Antibody Fv designs against a Paenisporosarcina YdeI/OmpD-like protein

The starting design is an antibody Fv that sits on a largely helical face of the bacteriocin resistance YdeI/OmpD-like protein from Paenisporosarcina. Nothing here has been made or assayed, so all structures and binding effects are computed.

Target: MKRKTSVNCQVAPDNYVITEEIREIFERESVLLMFVNLPTGYQKQYLEWLLSAKRQETRDKRLVEAVYKLRAGFRQPYGK

Starting design: VH: QVQLQQSGAELVKPGASVKLSCKASGYTFTRYAINWVRQRPEQGLEWIGWIIPNNGNTQYNEKFKGKATLTTDTSSSTAYMQLSRLTSEDSAVYFCARGDPQGGFDYWGQGTLVTVSA VL: DIVMTQSPATLSVTPGDRVSLSCRASQSVRTILHWYQQKSHESPRLLIKYASESLSGIPSRFSGSGSGSDFTLSINSVEPEDVGVYYCQNLYSSTWTFGAGTKLELK

A model of the two together, with the target as the first chain:
Amino acid sequence: MKRKTSVNCQVAPDNYVITEEIREIFERESVLLMFVNLPTGYQKQYLEWLLSAKRQETRDKRLVEAVYKLRAGFRQPYGK
Amino acid sequence: QVQLQQSGAELVKPGASVKLSCKASGYTFTRYAINWVRQRPEQGLEWIGWIIPNNGNTQYNEKFKGKATLTTDTSSSTAYMQLSRLTSEDSAVYFCARGDPQGGFDYWGQGTLVTVSA
Amino acid sequence: DIVMTQSPATLSVTPGDRVSLSCRASQSVRTILHWYQQKSHESPRLLIKYASESLSGIPSRFSGSGSGSDFTLSINSVEPEDVGVYYCQNLYSSTWTFGAGTKLELK
Repeated sequence: MKRKTSVNCQVAPDNYVITEEIREIFERESVLLMFVNLPTGYQKQYLEWLLSAKRQETRDKRLVEAVYKLRAGFRQPYGK
Repeated sequence: QVQLQQSGAELVKPGASVKLSCKASGYTFTRYAINWVRQRPEQGLEWIGWIIPNNGNTQYNEKFKGKATLTTDTSSSTAYMQLSRLTSEDSAVYFCARGDPQGGFDYWGQGTLVTVSA
Repeated sequence: DIVMTQSPATLSVTPGDRVSLSCRASQSVRTILHWYQQKSHESPRLLIKYASESLSGIPSRFSGSGSGSDFTLSINSVEPEDVGVYYCQNLYSSTWTFGAGTKLELK
């Protein structure tokens, strides 16, 4: 489902769509609703961070950290 | 140095409640979850639940729902666990542990012994 | 729920032995598996995180391996101070579960 159309200057999400793997993990950890209710730009930041990791070990660690940040109410994956 | 200092031993009667404390120092309290772990005599470790001081969110092991209630006071960097309706099966050492966002329980309190005796 | 199964329950060793402790998960936990040591009358101590990552302050004789559902903690030359109980822990699922532990004792 595409939700990227916008008339303003914001960068629309391209191929940073939530993968089935990430969706299943976020659903299992009860953070999917938190994620999908983020503004699209913040969703993109999380997906870029998660999907840009080259090694599976790094992706797994980022998934653990993303779940924590979503639970803690942090809108962005970076900082803090 | 990161430290988690737990409150002293408790001796209570069945049916009572107790409130255990875990005072954190040496790090930014709001950045890490606090986990609680039970260890009954000569038994293994049982995860009770976590609390995230930043927003107060909690999650409990289903076994402990209704038994344990987790809270924090961010102004004093202290986490609390209230145990209610105690029975002899609740006699145990209770640990608090810091949950590292990058994995694992990296610092542990010294444990609080709770003894429930008629 | 993910069940963590540790074996053996008890391991009797002589100092200098090379030992391996097993942890099996009922379903994949990827590499999100941590090991703890608990000596008598002490709090647990984190030994290995993410199946195989070393930690500062932990003797190099401790190492971890595995991914998915089968994991091993190895001690390449046991010392008398290593007596205690070793727990694996899954942090992947919605509940953080510990194995029942492996007790390491001297013969």

Numbering is sequential along each chain. Binder residues are marked heavy or light, and unmarked residues are the target's.

The heavy chain covers Y68 through F74. Heavy N54, N55 and N57 hydrogen-bond to the backbone at R71 and A72, while heavy I52 and P101 lie against Y68. Light R30 forms salt bridges with E21 and D60, light E53 pairs with K61, and light I32 rests on D60 and V64. Each mutant is built on the incumbent, the best design so far.

Mutant 1. With heavy Y32D/A33D and light L55V, engagement with the target likely fades sharply, and no reliable pose emerges. In the incumbent, heavy Y32 makes a backbone hydrogen bond to Y68, heavy A33 grazes that residue, and light L55 has no steady contact. Two carboxylates beside an aromatic ring may be costly to bury, though the mutations are not separated.

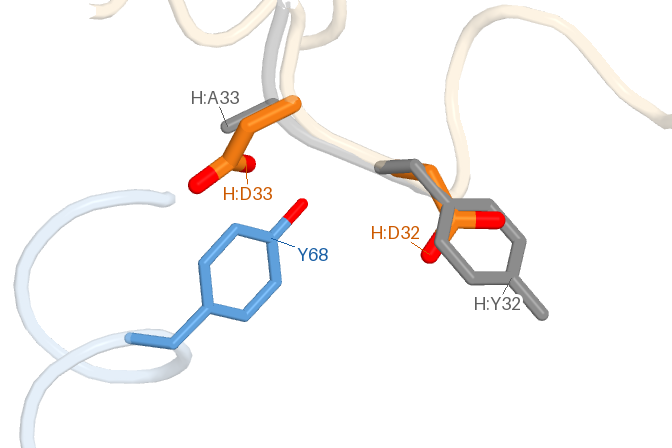
Heavy Y32D/A33D near target Y68, superposed on the earlier pose, with old side chains gray, new ones orange and target residues blue. Throughout, dashed lines are the polar contacts of just the one model drawn; some don't hold up in repeat predictions, and the text doesn't count them.

Mutant 2. The way I see it, heavy T30N/N55F with light Y50L is a large predicted loss for binding. The model cannot place this mutant with confidence. Heavy T30 only brushes Y68, but heavy N55 bonds to the R71 and A72 backbone, which a phenylalanine side chain cannot do. Light Y50 also gives up the ring that lies against K61.

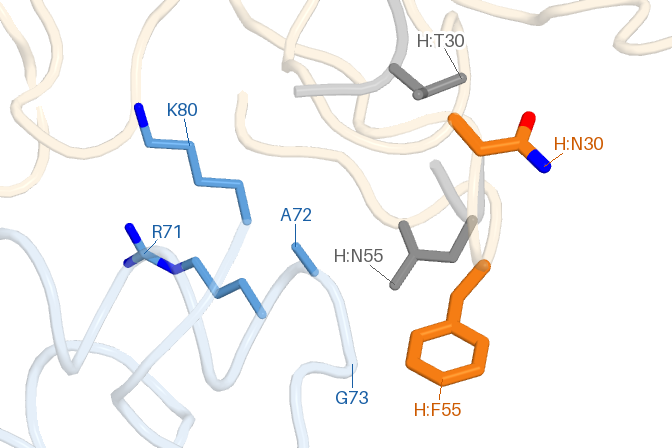
Heavy N55F/T30N with target R71, A72, G73 and K80.

Mutant 3. When heavy R31N and light S54L/L91I enter the incumbent, predicted binding is essentially unchanged. Heavy N31 loses the arginine's packing on K80 but keeps the bond to Y68, which runs through the backbone. Neither light position holds a steady contact before or after. Heavy N55 lets go of A72, and the incumbent stays.

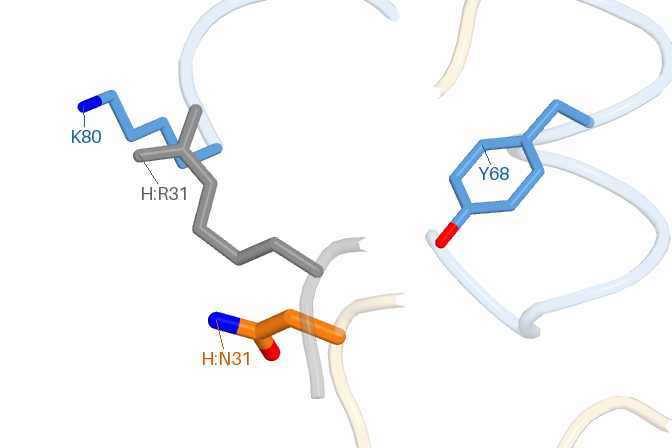
Heavy R31N with target Y68 and K80.

Mutant 4. What heavy N57Q/Q102R with light S93I does, basically, is boost predicted binding. Heavy R102 packs against E65 and Y68, where the glutamine merely skimmed E65, and its charge suits that acidic neighbor. Light I93 adds hydrophobic bulk against I25, E29 and V64. These gains seem to outweigh heavy Q57 losing the bond to the R71 backbone. All three mutations carry forward.

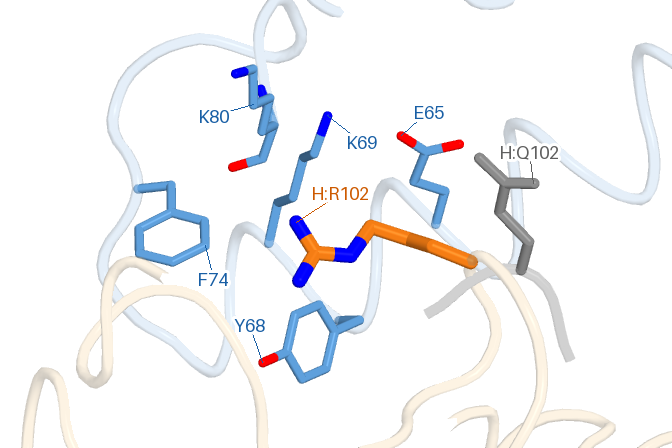
Heavy Q102R with target E65, Y68, K69, F74 and K80.

Mutant 5. Set against the new incumbent, heavy D100E with light L91I is predicted to bind far more weakly. Heavy D100 packs on Y68, whereas the longer glutamate finds no lasting contact, and heavy P101 comes off V64. Light 91 remains out of contact. Since light L91I also appears in the neutral mutant 3, the glutamate is the likelier cause.

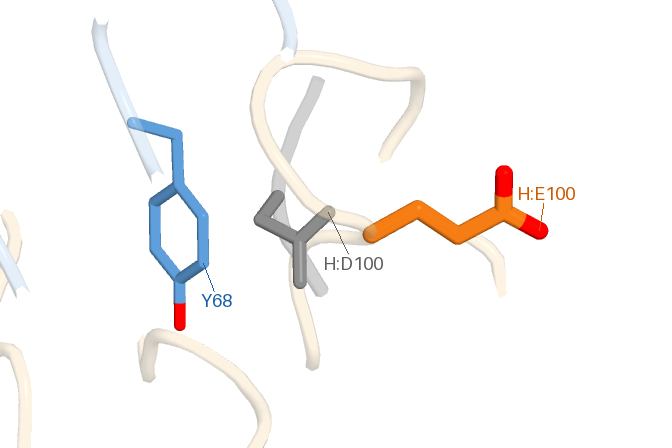
Heavy D100E with target Y68.

Mutant 6. The heavy T30Y/R102Y mutant's hold on the target likely weakens. Heavy 30 has no steady contact with either side chain. Heavy Y102 packs on K80 instead of E65 and Y68, and heavy P101 again leaves V64. An uncharged ring appears a poor substitute for arginine near E65.

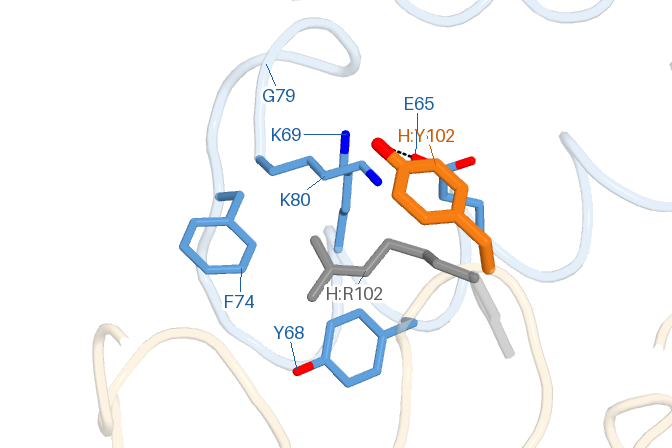
Heavy R102Y with target E65, Y68, K69, F74, G79 and K80.

Mutant 7. I read heavy P101L with light I32E as a severe loss in predicted binding, with no trustworthy pose. Both original residues pack on V64, heavy P101 also meeting Y68 and light I32 meeting K61. Leucine removes proline's constraint on the loop, and glutamate brings charge to a hydrophobic contact. Either could be responsible.

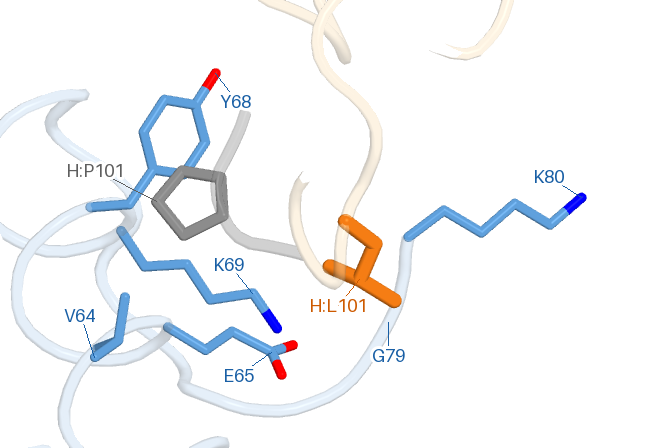
Heavy P101L, superposed on the earlier pose, with target V64, E65, Y68, K69, G79 and K80.

Mutant 8. Introducing heavy D100F and light E53V leaves modelled binding about level. Heavy F100 keeps the Y68 contact and adds E65, while light V53 forfeits the K61 salt bridge and only grazes E57. The pose shifts, and heavy N55 loses A72. Gains and losses may cancel, and neither mutation is kept.

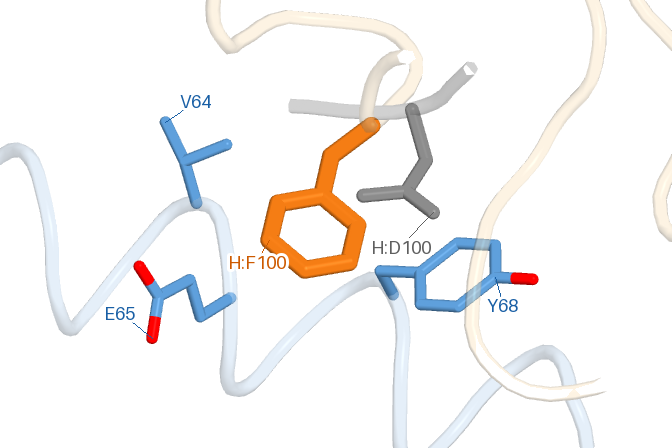
Heavy D100F with target V64, E65 and Y68.

Mutant 9. The net effect of heavy D100E with light S94G is to reduce predicted binding. Light G94 retains the backbone bond to E29. As in mutant 5, heavy E100 loses Y68 and heavy P101 loses V64; here heavy R102 leaves Y68 too. Since phenylalanine appears tolerated, the trouble is probably where the longer side chain puts its charge, rather than size alone.

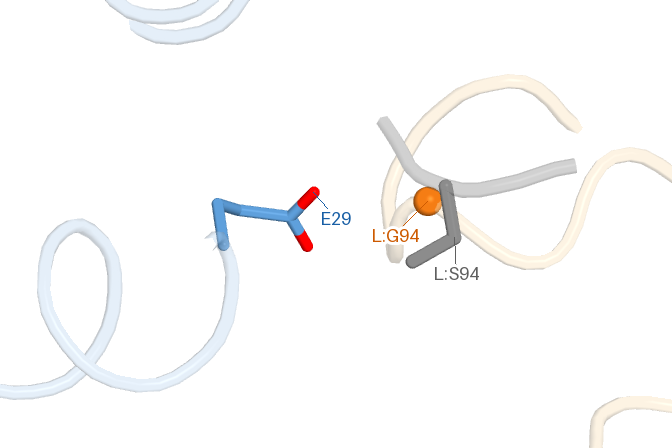
Light S94G with target E29.

Mutant 10. Against the incumbent, heavy R31N/N54R/Q57N is computed to be a far superior binder. Heavy N57 recovers its bond to the R71 backbone, heavy Q59 bonds to R71, and heavy R102 now forms a salt bridge with E65. Heavy R54 keeps the asparagine's A72 bond and F74 packing, while heavy N31 gives up the arginine's contacts and only skims Y68 and K80. The restored bond is a plausible contributor, but no mutation is isolated. All three carry forward.

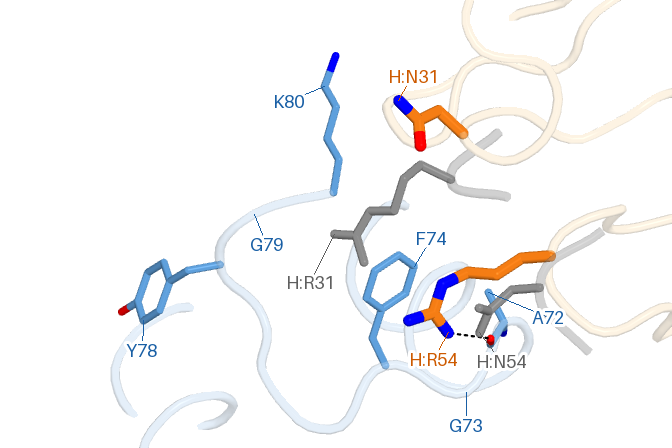
Heavy N54R/R31N with target A72, G73, F74, Y78, G79 and K80.

Mutant 11. With heavy N55P and light Y50F, engagement likely drops steeply. Light F50 packs on K61 and V64 just as the tyrosine does. Heavy P55 loses the bonds to R71 and A72, and neighboring heavy R54 releases A72 and F74. Proline cannot donate a hydrogen bond and may distort the loop, making it the stronger suspect.

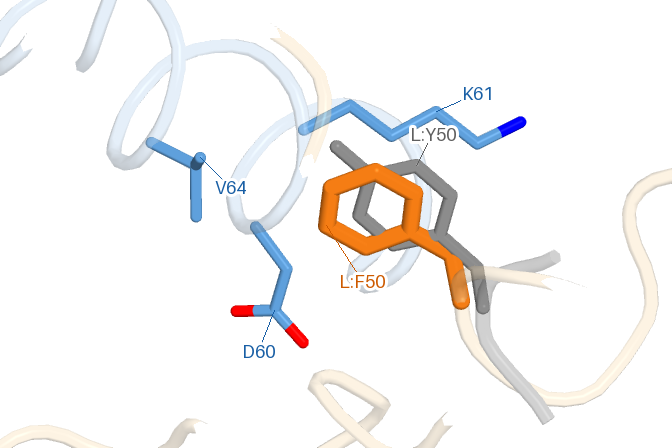
Light Y50F with target D60, K61 and V64.

Mutant 12. To my eye, heavy N31K/R54E/P101S is a major predicted setback for binding. Heavy K31 remains marginal, near K80. Heavy E54 loses the A72 bond and most of its F74 contact, consistent with a carboxylate being unable to donate to a backbone carbonyl. Heavy S101 trades Y68 packing for packing and a hydrogen bond at E65, which does not rescue the combination.

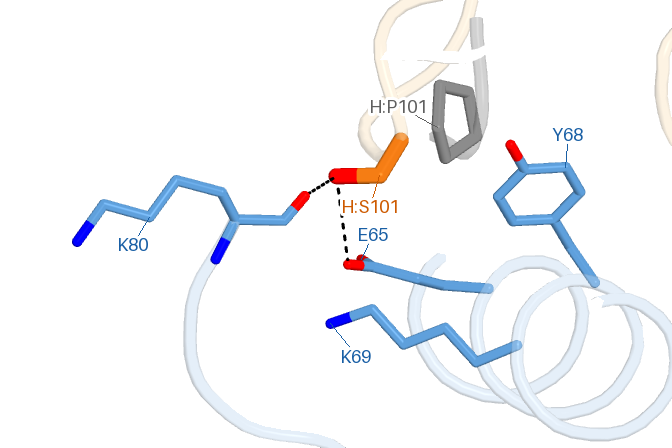
Heavy P101S with target E65, Y68, K69 and K80.

Mutant 13. When heavy N31D/A33V/I52V goes into the incumbent, predicted binding is greatly weakened. Heavy D31 gains a backbone bond to Y68 and heavy V33 packs against it, while the shorter heavy V52 loses Y68 but keeps R71 and A72. Meanwhile heavy N55 loses A72 and heavy N57 its R71 bond. Those losses may matter more than the added contact with Y68.

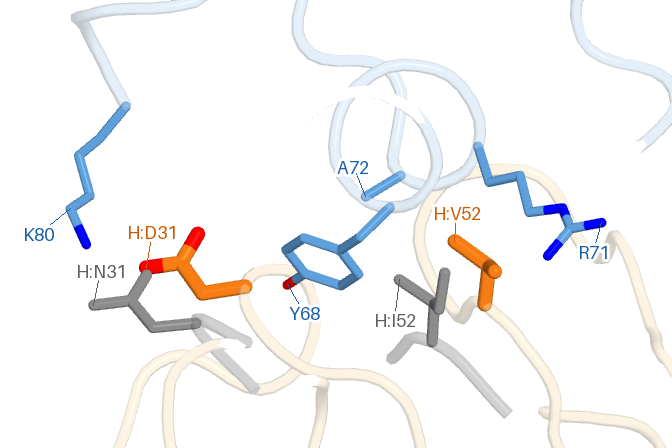
Heavy I52V/N31D with target Y68, R71, A72 and K80.

Mutant 14. What heavy I52R with light T31V does is strengthen predicted binding. Heavy R52 trades packing on Y68 and R71 for hydrogen bonds to the A72 and K80 backbone, and lies against A72 and F74. Its length and multiple donors seem suited to these backbone groups. The pose shifts: heavy R54 cedes A72 and F74, and heavy W50 gains Y68 and A72. Light V31 exchanges hydrogen bonds to D60 for packing on E57 and K61. The pair carries forward, with the credit unresolved.

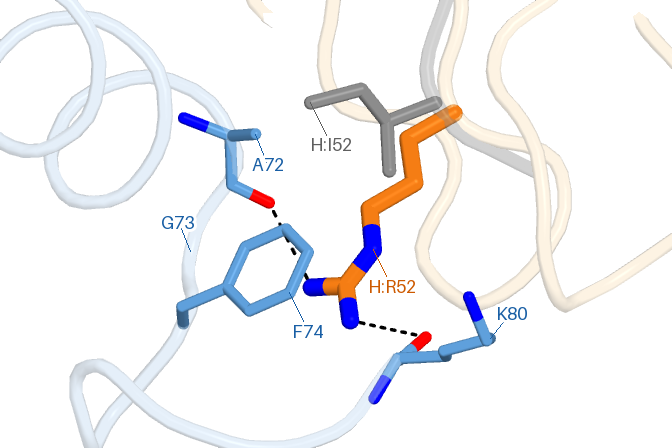
Heavy I52R with target A72, G73, F74 and K80, the earlier binder superposed on the new pose.

Mutant 15. Compared with that incumbent, heavy R52V with light I32W/S94R is predicted to bind far worse, and its placement is uncertain. Valine cannot make the side-chain hydrogen bonds of heavy R52. Light W32 may crowd K61 and V64, and light R94 replaces a small serine bonded to E29. Their individual effects cannot be told apart.

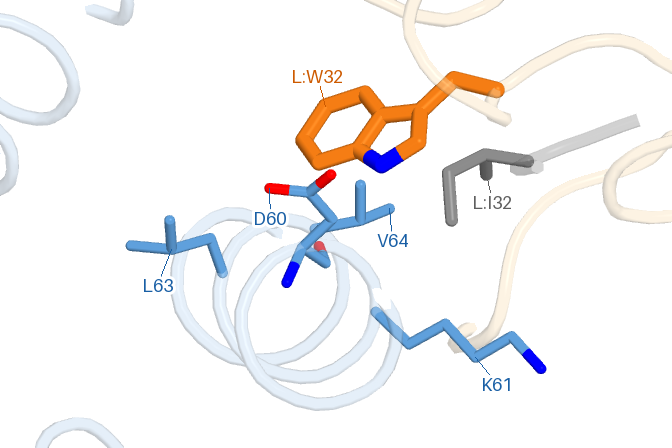
Light I32W with target D60, K61, L63 and V64.

The best design overall is mutant 14, with a confidently modelled interface and predicted binding far above the start. It carries heavy R31N/I52R/N54R/Q102R and light T31V/S93I, although light I93 no longer shows a clear contact.

Final design: VH: QVQLQQSGAELVKPGASVKLSCKASGYTFTNYAINWVRQRPEQGLEWIGWIRPRNGNTQYNEKFKGKATLTTDTSSSTAYMQLSRLTSEDSAVYFCARGDPRGGFDYWGQGTLVTVSA VL: DIVMTQSPATLSVTPGDRVSLSCRASQSVRVILHWYQQKSHESPRLLIKYASESLSGIPSRFSGSGSGSDFTLSINSVEPEDVGVYYCQNLYISTWTFGAGTKLELK

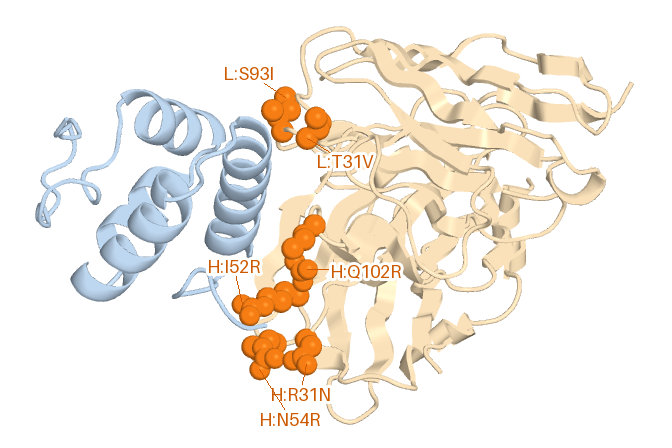
The final complex, with the target pale blue, the binder pale orange and side chains that differ from the start as orange spheres.

The predictions favor hydrogen-bond donors facing the target backbone at R71, A72 and K80: arginine at heavy 52 and 54, and asparagine at heavy 55 and 57. They favor nonpolar cover for V64 and Y68, supplied by heavy W50 and P101 and light I32 and Y92, with light W96 alongside. Charges are matched around that patch, heavy R102 to E65, light R30 to D60 and light E53 to K61, and light V31 and Y50 also pack on K61.

The predictions most consistently disfavor glutamate at heavy 100, valine at heavy 52, and replacing heavy N55, heavy P101 or light I32. Acids at heavy 32, 33 and 54 and tyrosine at heavy 102 also appear only in mutants predicted to bind worse. Every mutation came with at least one other, so each of these preferences is an inference.